Interviewer: The target is a lipocalin/cytosolic fatty-acid binding domain-containing protein from Schistosomatidae: MAELVGTWKFVESSNMDELFSELGAPKDVFHASLEYKPTLVISLGDNELHMKMITNTIETEQSYELGKEVEELTLDGRIVLAYVTVESDKKLVHIQRHGFSKTVITREVYDDILITTIKNQNQTATIKYQRV

The starting nanobody, numbered sequentially along its chain, is: EVQLVESGGGLVQPGRSLTLSCAASGFTVSTSALGWYRQAPGKQRELVAAISGSGTAYADSVKGRFTISRDNAKNSIYLQMNSLRPEDTALYYCAKVDREFGVLDNPAFYSYWGQGTQVTVSS

Backbone model:
Amino acid sequence: MAELVGTWKFVESSNMDELFSELGAPKDVFHASLEYKPTLVISLGDNELHMKMITNTIETEQSYELGKEVEELTLDGRIVLAYVTVESDKKLVHIQRHGFSKTVITREVYDDILITTIKNQNQTATIKYQRV
Amino acid sequence: EVQLVESGGGLVQPGRSLTLSCAASGFTVSTSALGWYRQAPGKQRELVAAISGSGTAYADSVKGRFTISRDNAKNSIYLQMNSLRPEDTALYYCAKVDREFGVLDNPAFYSYWGQGTQVTVSS
């Protein structure tokens, strides 16, 4: 909750190409998506999580009512059903459903580092951000 | 048949506002990803703004000045353009994504386009 709020600058990622392949993304989609390297801006409001992603070319915004399904437009252009819960001051879980696919995103804070873990079927990707 | 019809363009002075409308038929806007693109003479089409569900995306050049919105009852999307600049002069298109996956700022992932509405900002 409180520790998650802030601005988080992209540091590095791992296994993103394997994750996109598991999701069934066309090659041109995941190549373009890997170039984004977004800054995340996380804020909380009246039972909502607000997420802004800032790239060199585009800025996206999405709101999630906590504990309820909402429709989400992902940075890679998918329309998914999203479900977000805040587990603690330092951890949230963000579930995305798209067809038969279920992706579980965990965001967890360790001091000034945010680790995002993205799991779909047999692939796990990680993204490391640093608090700005 | 999918159709997208833009309206609301015109000639305006710098600093003024315009609202563009896109009436959609043949599909439901509330369950689709749609966007506004623009093309200035001699330039490629570029994303202006996109909307799907409760999420939005904006090009950096228009963030803070332009707002995309949707009216599900009228099956329409809008682009509110404030603080217009001469560099906003372009033909503005409404477009619909026709692929399961896409890159929002790449027009190759949009299969349905309106005819466009001209916006001219004259200093």
């Amino acid at each position: 909750m409180a520790e998650l709020v802030g601005t988080w600058k992209f540091v590095e990622s791992s296994n993103m190409d394997e994750l996109f392949s598991e999701l069934g993304a066309p090659k041109d989609v995941f190549h373009a998506s890997l170039e984004y390297k977004p800054t995340l801006v996380i804020s909380l409001g009246d039972n909502e999580l607000h997420m802004k992603m800032i790239t060199n070319t585009i800025e996206t915004e999405q709101s999630y009512e906590l504990g309820k399904e909402v429709e989400e437009l992902t940075l890679d252009g998918r329309i998914v059903l999203a479900y977000v819960t805040v587990e603690s001051d330092k951890k949230l879980v963000h579930i995305q459903r798209h067809g038969f696919s279920k992706t579980v995103i965990t965001r967890e804070v360790y001091d000034d580092i945010l680790i995002t873990t993205i799991k779909n079927q047999n692939q796990t990707a990680t993204i490391k951000y640093q608090r700005v | 048949e999918v159709q997208l019809v833009e309206s609301g363009g015109g000639l305006v002075q710098p600093g003024r506002s315009l609202t563009l409308s896109c009436a959609a038929s043949g599909f439901t806007v509330s369950t689709s990803a749609l966007g506004w693109y623009r093309q200035a003479p001699g330039k490629q089409r570029e994303l202006v703004a996109a909307i799907s569900g409760s999420g939005t995306a904006y090009a950096d050049s228009v963030k803070g000045r332009f707002t995309i919105s949707r009216d599900n009852a009228k099956n329409s999307i809008y682009l509110q353009m404030n603080s217009l600049r001469p560099e906003d002069t372009a033909l503005y298109y409404c477009a619909k994504v026709d692929r399961e996956f896409g890159v929002l700022d790449n027009p190759a992932f949009y299969s349905y386009w309106g005819q466009g509405t001209q916006v001219t900002v004259s200093s």

Designer: Every structure and binding effect here is predicted by computation, not measured.

Interviewer: If the nanobody carried G55I, would it lose grip on the target?

Designer: Yes, its predicted grip would loosen greatly. G55, in CDR2, makes a backbone hydrogen bond to target Q62, and the isoleucine design cannot be placed reliably on the target. A bulky, wholly nonpolar side chain may fit poorly here. The starting design remains the reference, the best so far and the basis for comparison.

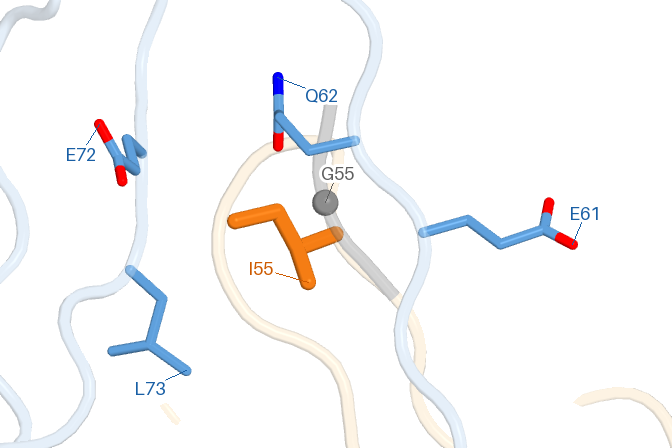
G55I near target E61, Q62, E72 and L73, with the old side chain gray, the new one orange and target residues blue. Dashes in these pictures mark polar contacts in a single prediction; the description keeps to bonds found in a majority of the models.

Interviewer: Does L104M raise, lower or preserve binding?

Designer: It lowers predicted binding. L104, in CDR3, rests against target I58 and L73, a natural hydrophobic pairing. With methionine the binding arrangement is uncertain, so there are no new contacts to explain the loss.

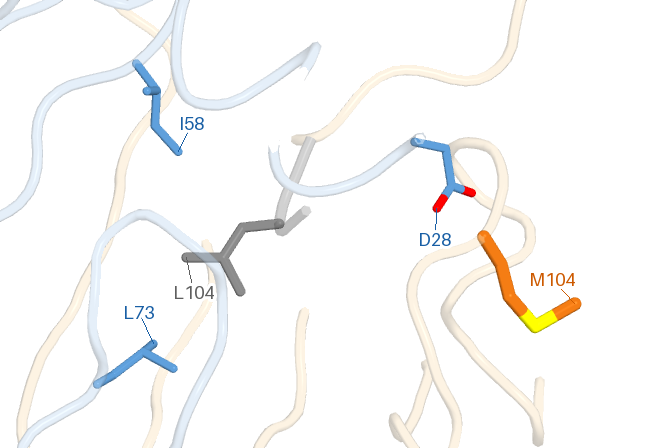
L104M laid onto the earlier design's pose, with target D28, I58 and L73.

Interviewer: Does F101V reduce the binder's affinity?

Designer: Yes, computed affinity decreases. F101, in CDR3, lies against target L23, G24, A25, P26, R78 and H98. The valine design has no trustworthy placement, but so small a side chain probably cannot cover the same patch.

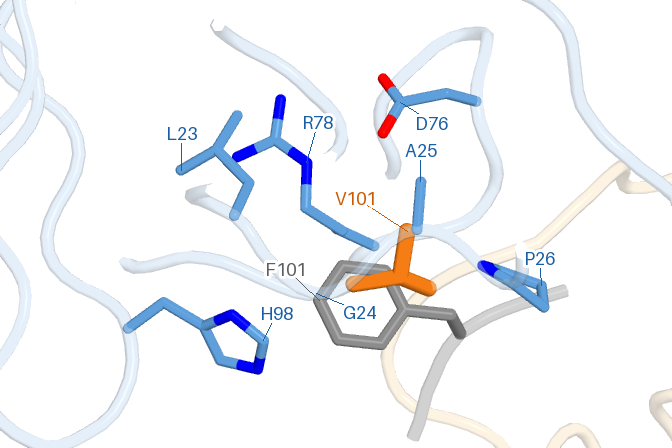
F101V with target L23, G24, A25, P26, R78 and H98.

Interviewer: Would G55T loosen the grip?

Designer: No, the modelled grip stays about the same. Threonine keeps the backbone bond to target Q62, adds hydrogen bonds to Q62 and the L73 backbone, and touches L73, while binder F109 loses contact with target D28. Its hydroxyl may explain why it is tolerated where isoleucine is not. The reference keeps glycine.

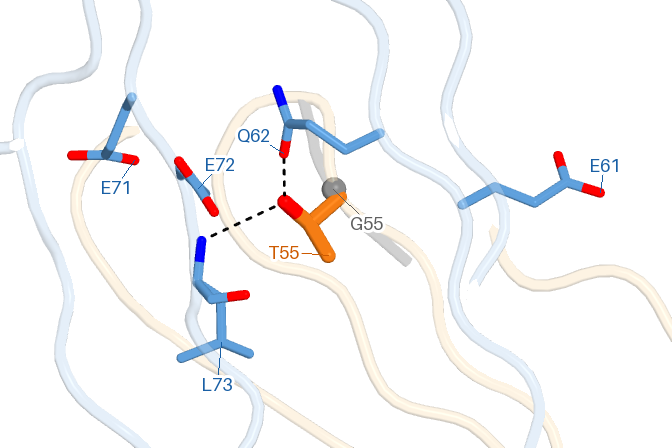
G55T beside target E61, Q62, E71 and L73.

Interviewer: Is binding raised, lowered or preserved by G102A?

Designer: Raised, in the prediction, and this design becomes the reference. Either residue at this CDR3 position bonds backbone to backbone with target D76 and G77. Elsewhere, binder G53 loses its bond to target E71, binder L104 leaves target I58, and binder K63 nears the like-charged target K52. None of that explains a gain. Alanine may instead steady the loop, since it allows fewer backbone shapes than glycine.

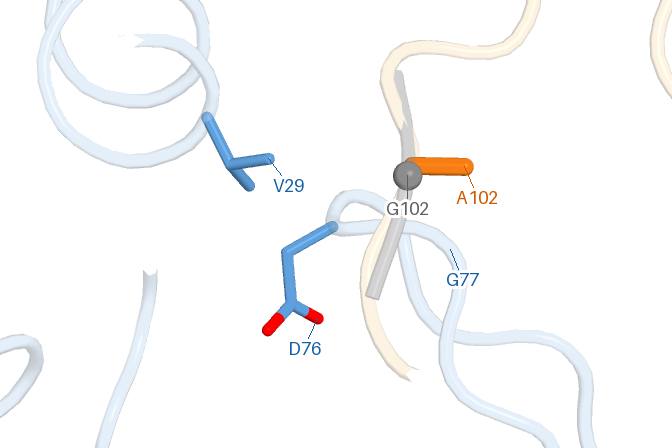
G102A with target V29, D76 and G77.

Interviewer: Does F101Y reduce affinity?

Designer: Yes, predicted affinity falls. Tyrosine keeps most of the ring's contacts and touches target H98, but trades packing against target L23 for a hydrogen bond to its backbone. Binder L104 also gains contact with target G77. Perhaps the new bond does not repay the cost of taking the hydroxyl out of water. Phenylalanine stays.

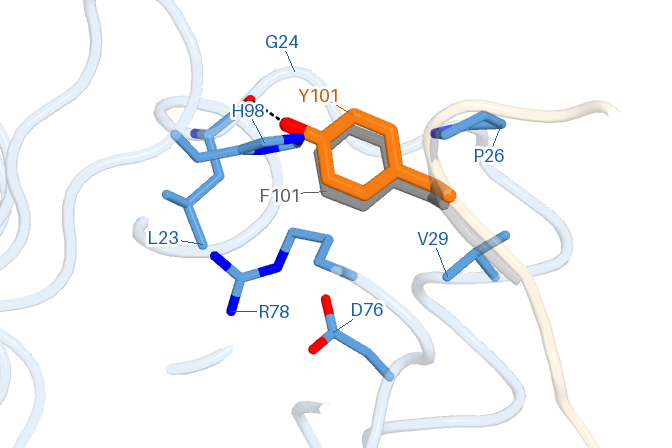
F101Y among target L23, G24, P26, V29, R78 and H98.

Interviewer: With A33I, would the binder lose grip?

Designer: No, its grip is expected to tighten. In the reference, A33 of CDR1 only grazes target I79, whereas isoleucine packs against L73, G77 and I79. The larger hydrophobic side chain appears to fill space that alanine leaves empty. This design, also carrying G102A, is now the reference.

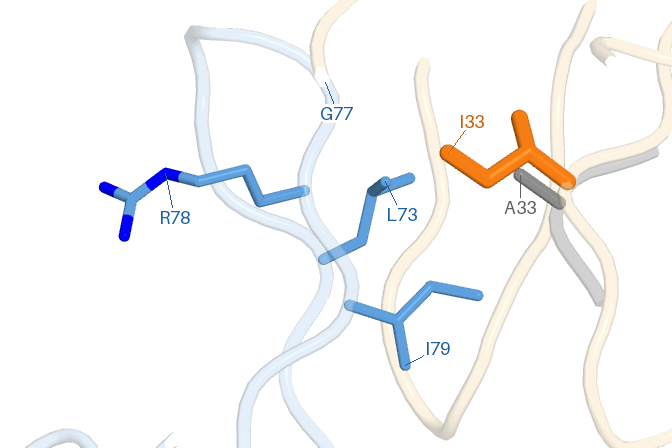
A33I with target L73, G77, R78 and I79.

Interviewer: On this reference, does L104M raise, lower or preserve binding?

Designer: It lowers computed binding sharply. Both side chains touch target L73, so the contacts don't account for the difference. Methionine fares worse in both backgrounds, possibly because its flexible chain costs more to hold in place.

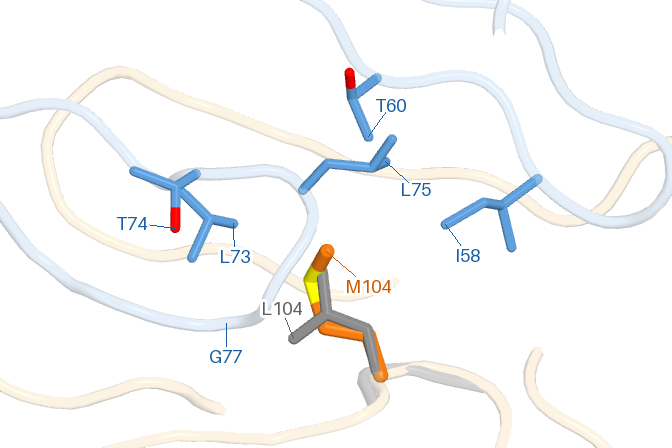
L104M near target I58, T60, L73, L75 and G77.

Interviewer: Does L104I reduce affinity?

Designer: Yes, modelled affinity decreases. Isoleucine meets target L73 just as leucine does. The two are equal in size but branch at different carbons, which suggests that shape matters here as well as hydrophobicity. The reference keeps leucine.

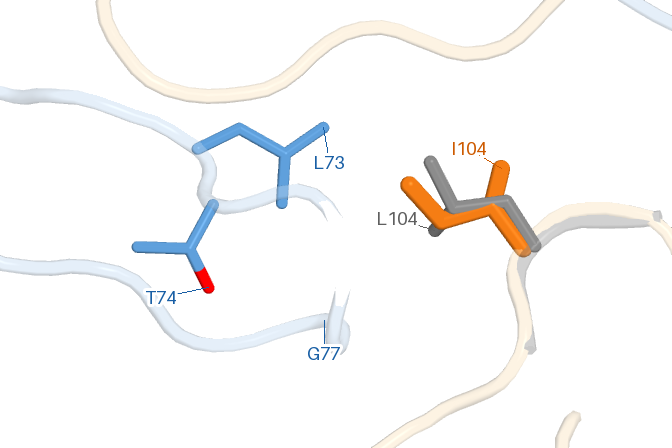
L104I beside target L73, T74 and G77.

Interviewer: Would the replacement A102G loosen the grip?

Designer: Yes, the predicted grip would loosen a great deal. Glycine keeps the backbone bond to target D76 but loses the one to G77, and binder G55 loses its bond to target Q62. Binder G53 and L104 regain target E71 and I58 respectively, evidently without compensating. This fits the idea that alanine holds the loop in a useful shape, and it stays.

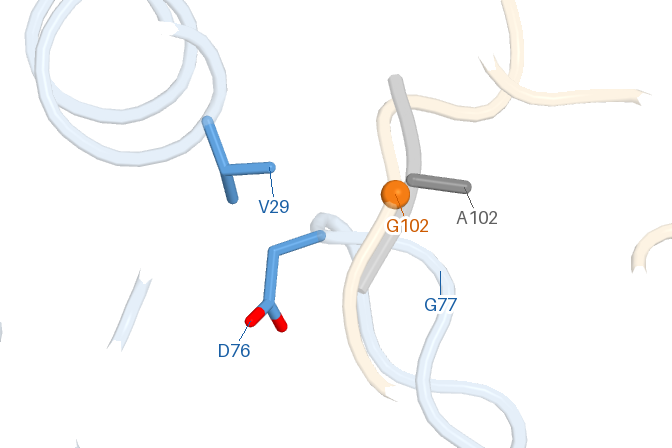
A102G with target V29, D76 and G77.

Interviewer: Does F101I raise binding, lower it or preserve it?

Designer: It lowers predicted binding by a wide margin. The reference's phenylalanine spans target L23 through P26, plus V29 and R78, while the isoleucine design yields no dependable complex. As with valine, a branched aliphatic side chain seems a poor substitute for a broad, flat ring.

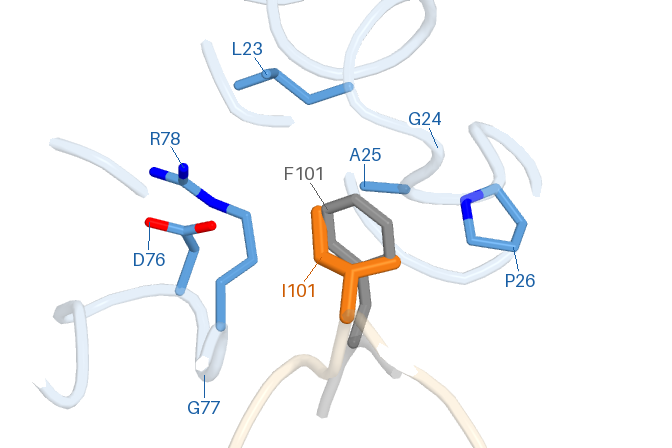
F101I with target L23, G24, A25, P26 and R78.

Interviewer: Does S52G reduce affinity?

Designer: No, computed affinity increases greatly, making this design the reference. The CDR2 serine presses against target L73 and I79, while glycine hardly reaches them, and binder I33 gains contact with target R78. Since I33 uses that same patch, removing the serine side chain may relieve crowding and let it settle. It may also spare a polar hydroxyl a nonpolar setting.

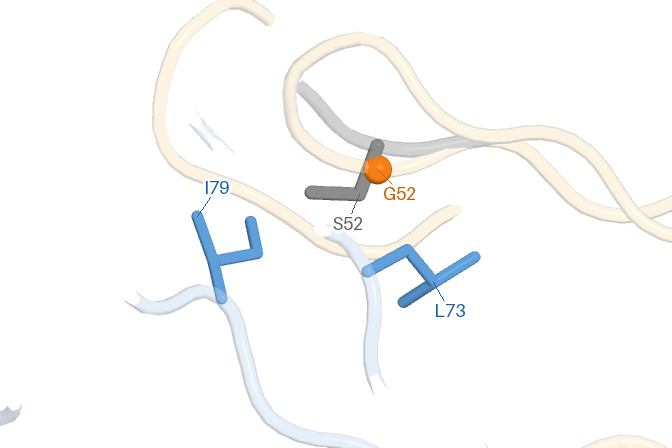
S52G beside target L73 and I79.

Interviewer: If the binder carried T56Q, would it lose grip?

Designer: No, its expected grip is about the same. This CDR2 position bonds backbone to backbone with E61 on a target strand, which glutamine does too. Binder Y58 gains contact with E61 without a clear benefit, so threonine stays.

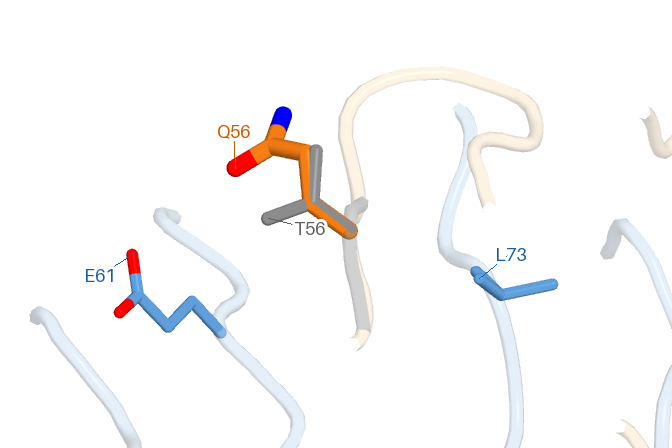
T56Q with target E61 and L73.

Interviewer: Is binding raised, lowered or preserved by S32F?

Designer: Roughly preserved, in the prediction. Serine at this CDR1 position only brushes target I79, and phenylalanine does no more. The extra bulk seems to find nothing to pack against, and the reference is unchanged.

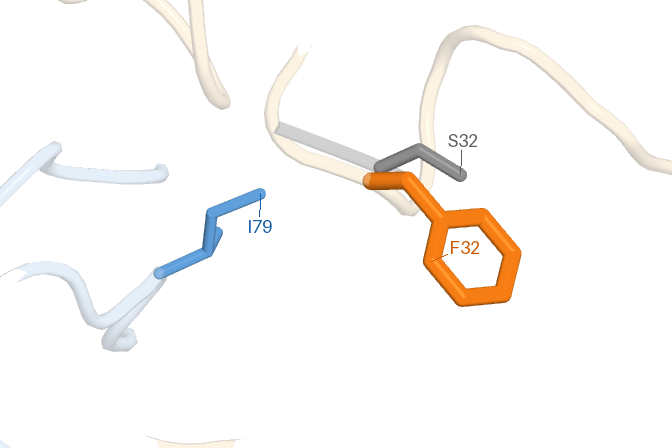
S32F near target I79.

Interviewer: Does T56R reduce affinity?

Designer: No, modelled affinity seems steady. The backbone bond to target E61 persists, and binder Y58 again picks up contact with that residue. Arginine forms no salt bridge with the glutamate, so having an opposite charge nearby is apparently not enough. Threonine remains.

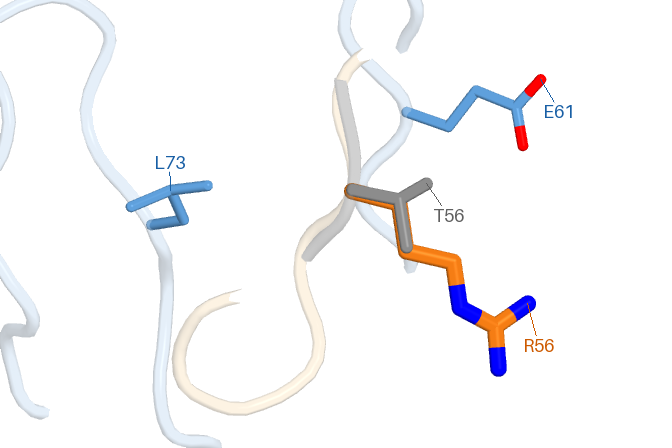
T56R with target E61 and L73.

Interviewer: Would D105N loosen the grip?

Designer: No, the computed grip stays much the same. D105, in CDR3, hydrogen-bonds to target Y36 and T57 and touches I58. Asparagine retains the T57 and I58 contacts but drops Y36, suggesting that neither that bond nor the negative charge is essential. The reference keeps aspartate.

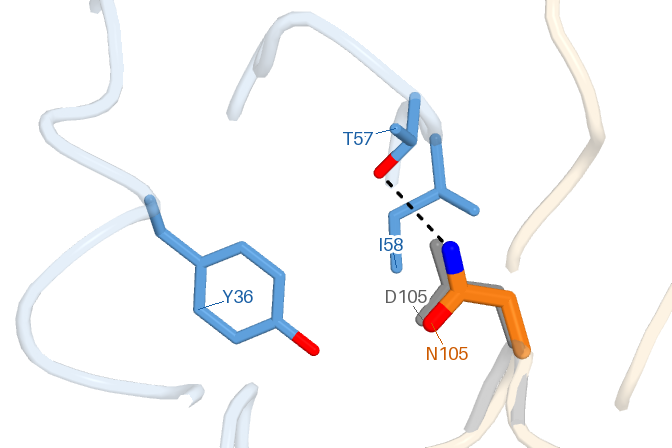
D105N among target Y36, T57 and I58.

Interviewer: Does G52M raise, lower or preserve binding?

Designer: It lowers predicted binding severely. Glycine skims target L73 and I79, and methionine, for all its size, only skims Q62 and L73. Meanwhile binder I33 loses target G77 and R78, and binder S54 loses its backbone-to-backbone bond with target E71. Bulk here probably pushes neighbouring residues off the target, so glycine stays.

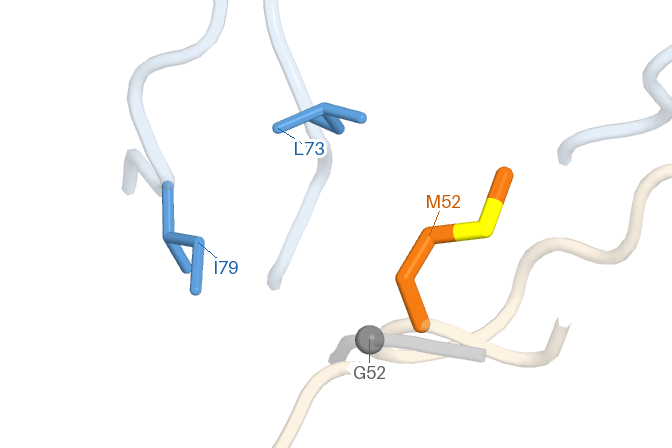
G52M beside target L73 and I79.

Interviewer: Which design is best overall?

Designer: The one combining A33I, S52G and G102A, which has a confidently modelled interface and is predicted to bind far better than the start: EVQLVESGGGLVQPGRSLTLSCAASGFTVSTSILGWYRQAPGKQRELVAAIGGSGTAYADSVKGRFTISRDNAKNSIYLQMNSLRPEDTALYYCAKVDREFAVLDNPAFYSYWGQGTQVTVSS

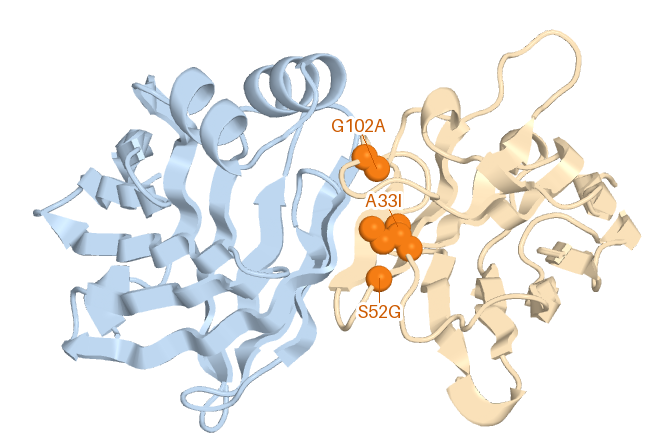
The whole final complex, with the target pale blue, the binder pale orange and the side chains that differ from the start as orange spheres.

Interviewer: What does this target want from a binder?

Designer: The predictions favor closely fitted hydrophobic packing around target L73 and I79. On the binder, that means isoleucine at 33, leucine at 104 and glycine at 52, where leaving room seems worth more than adding contact. In CDR3 they favor phenylalanine at 101, covering target L23 through P26 and R78, and alanine at 102, whose backbone pairs with target D76 and G77.

Binder T56 and Y58 supply backbone bonds to target E61 and E59, and position 56 accepts glutamine or arginine about equally well. Position 105 takes aspartate or asparagine, 55 glycine or threonine, and 32 gains nothing from a ring. Binder K63 and R99 form modelled salt bridges with target E59 and D28 respectively, though no replacement tests their worth.

The predictions argue against methionine at 52, isoleucine at 55, glycine at 102, and valine or isoleucine at 101. Even close relatives, such as tyrosine at 101 and methionine or isoleucine at 104, are expected to weaken binding.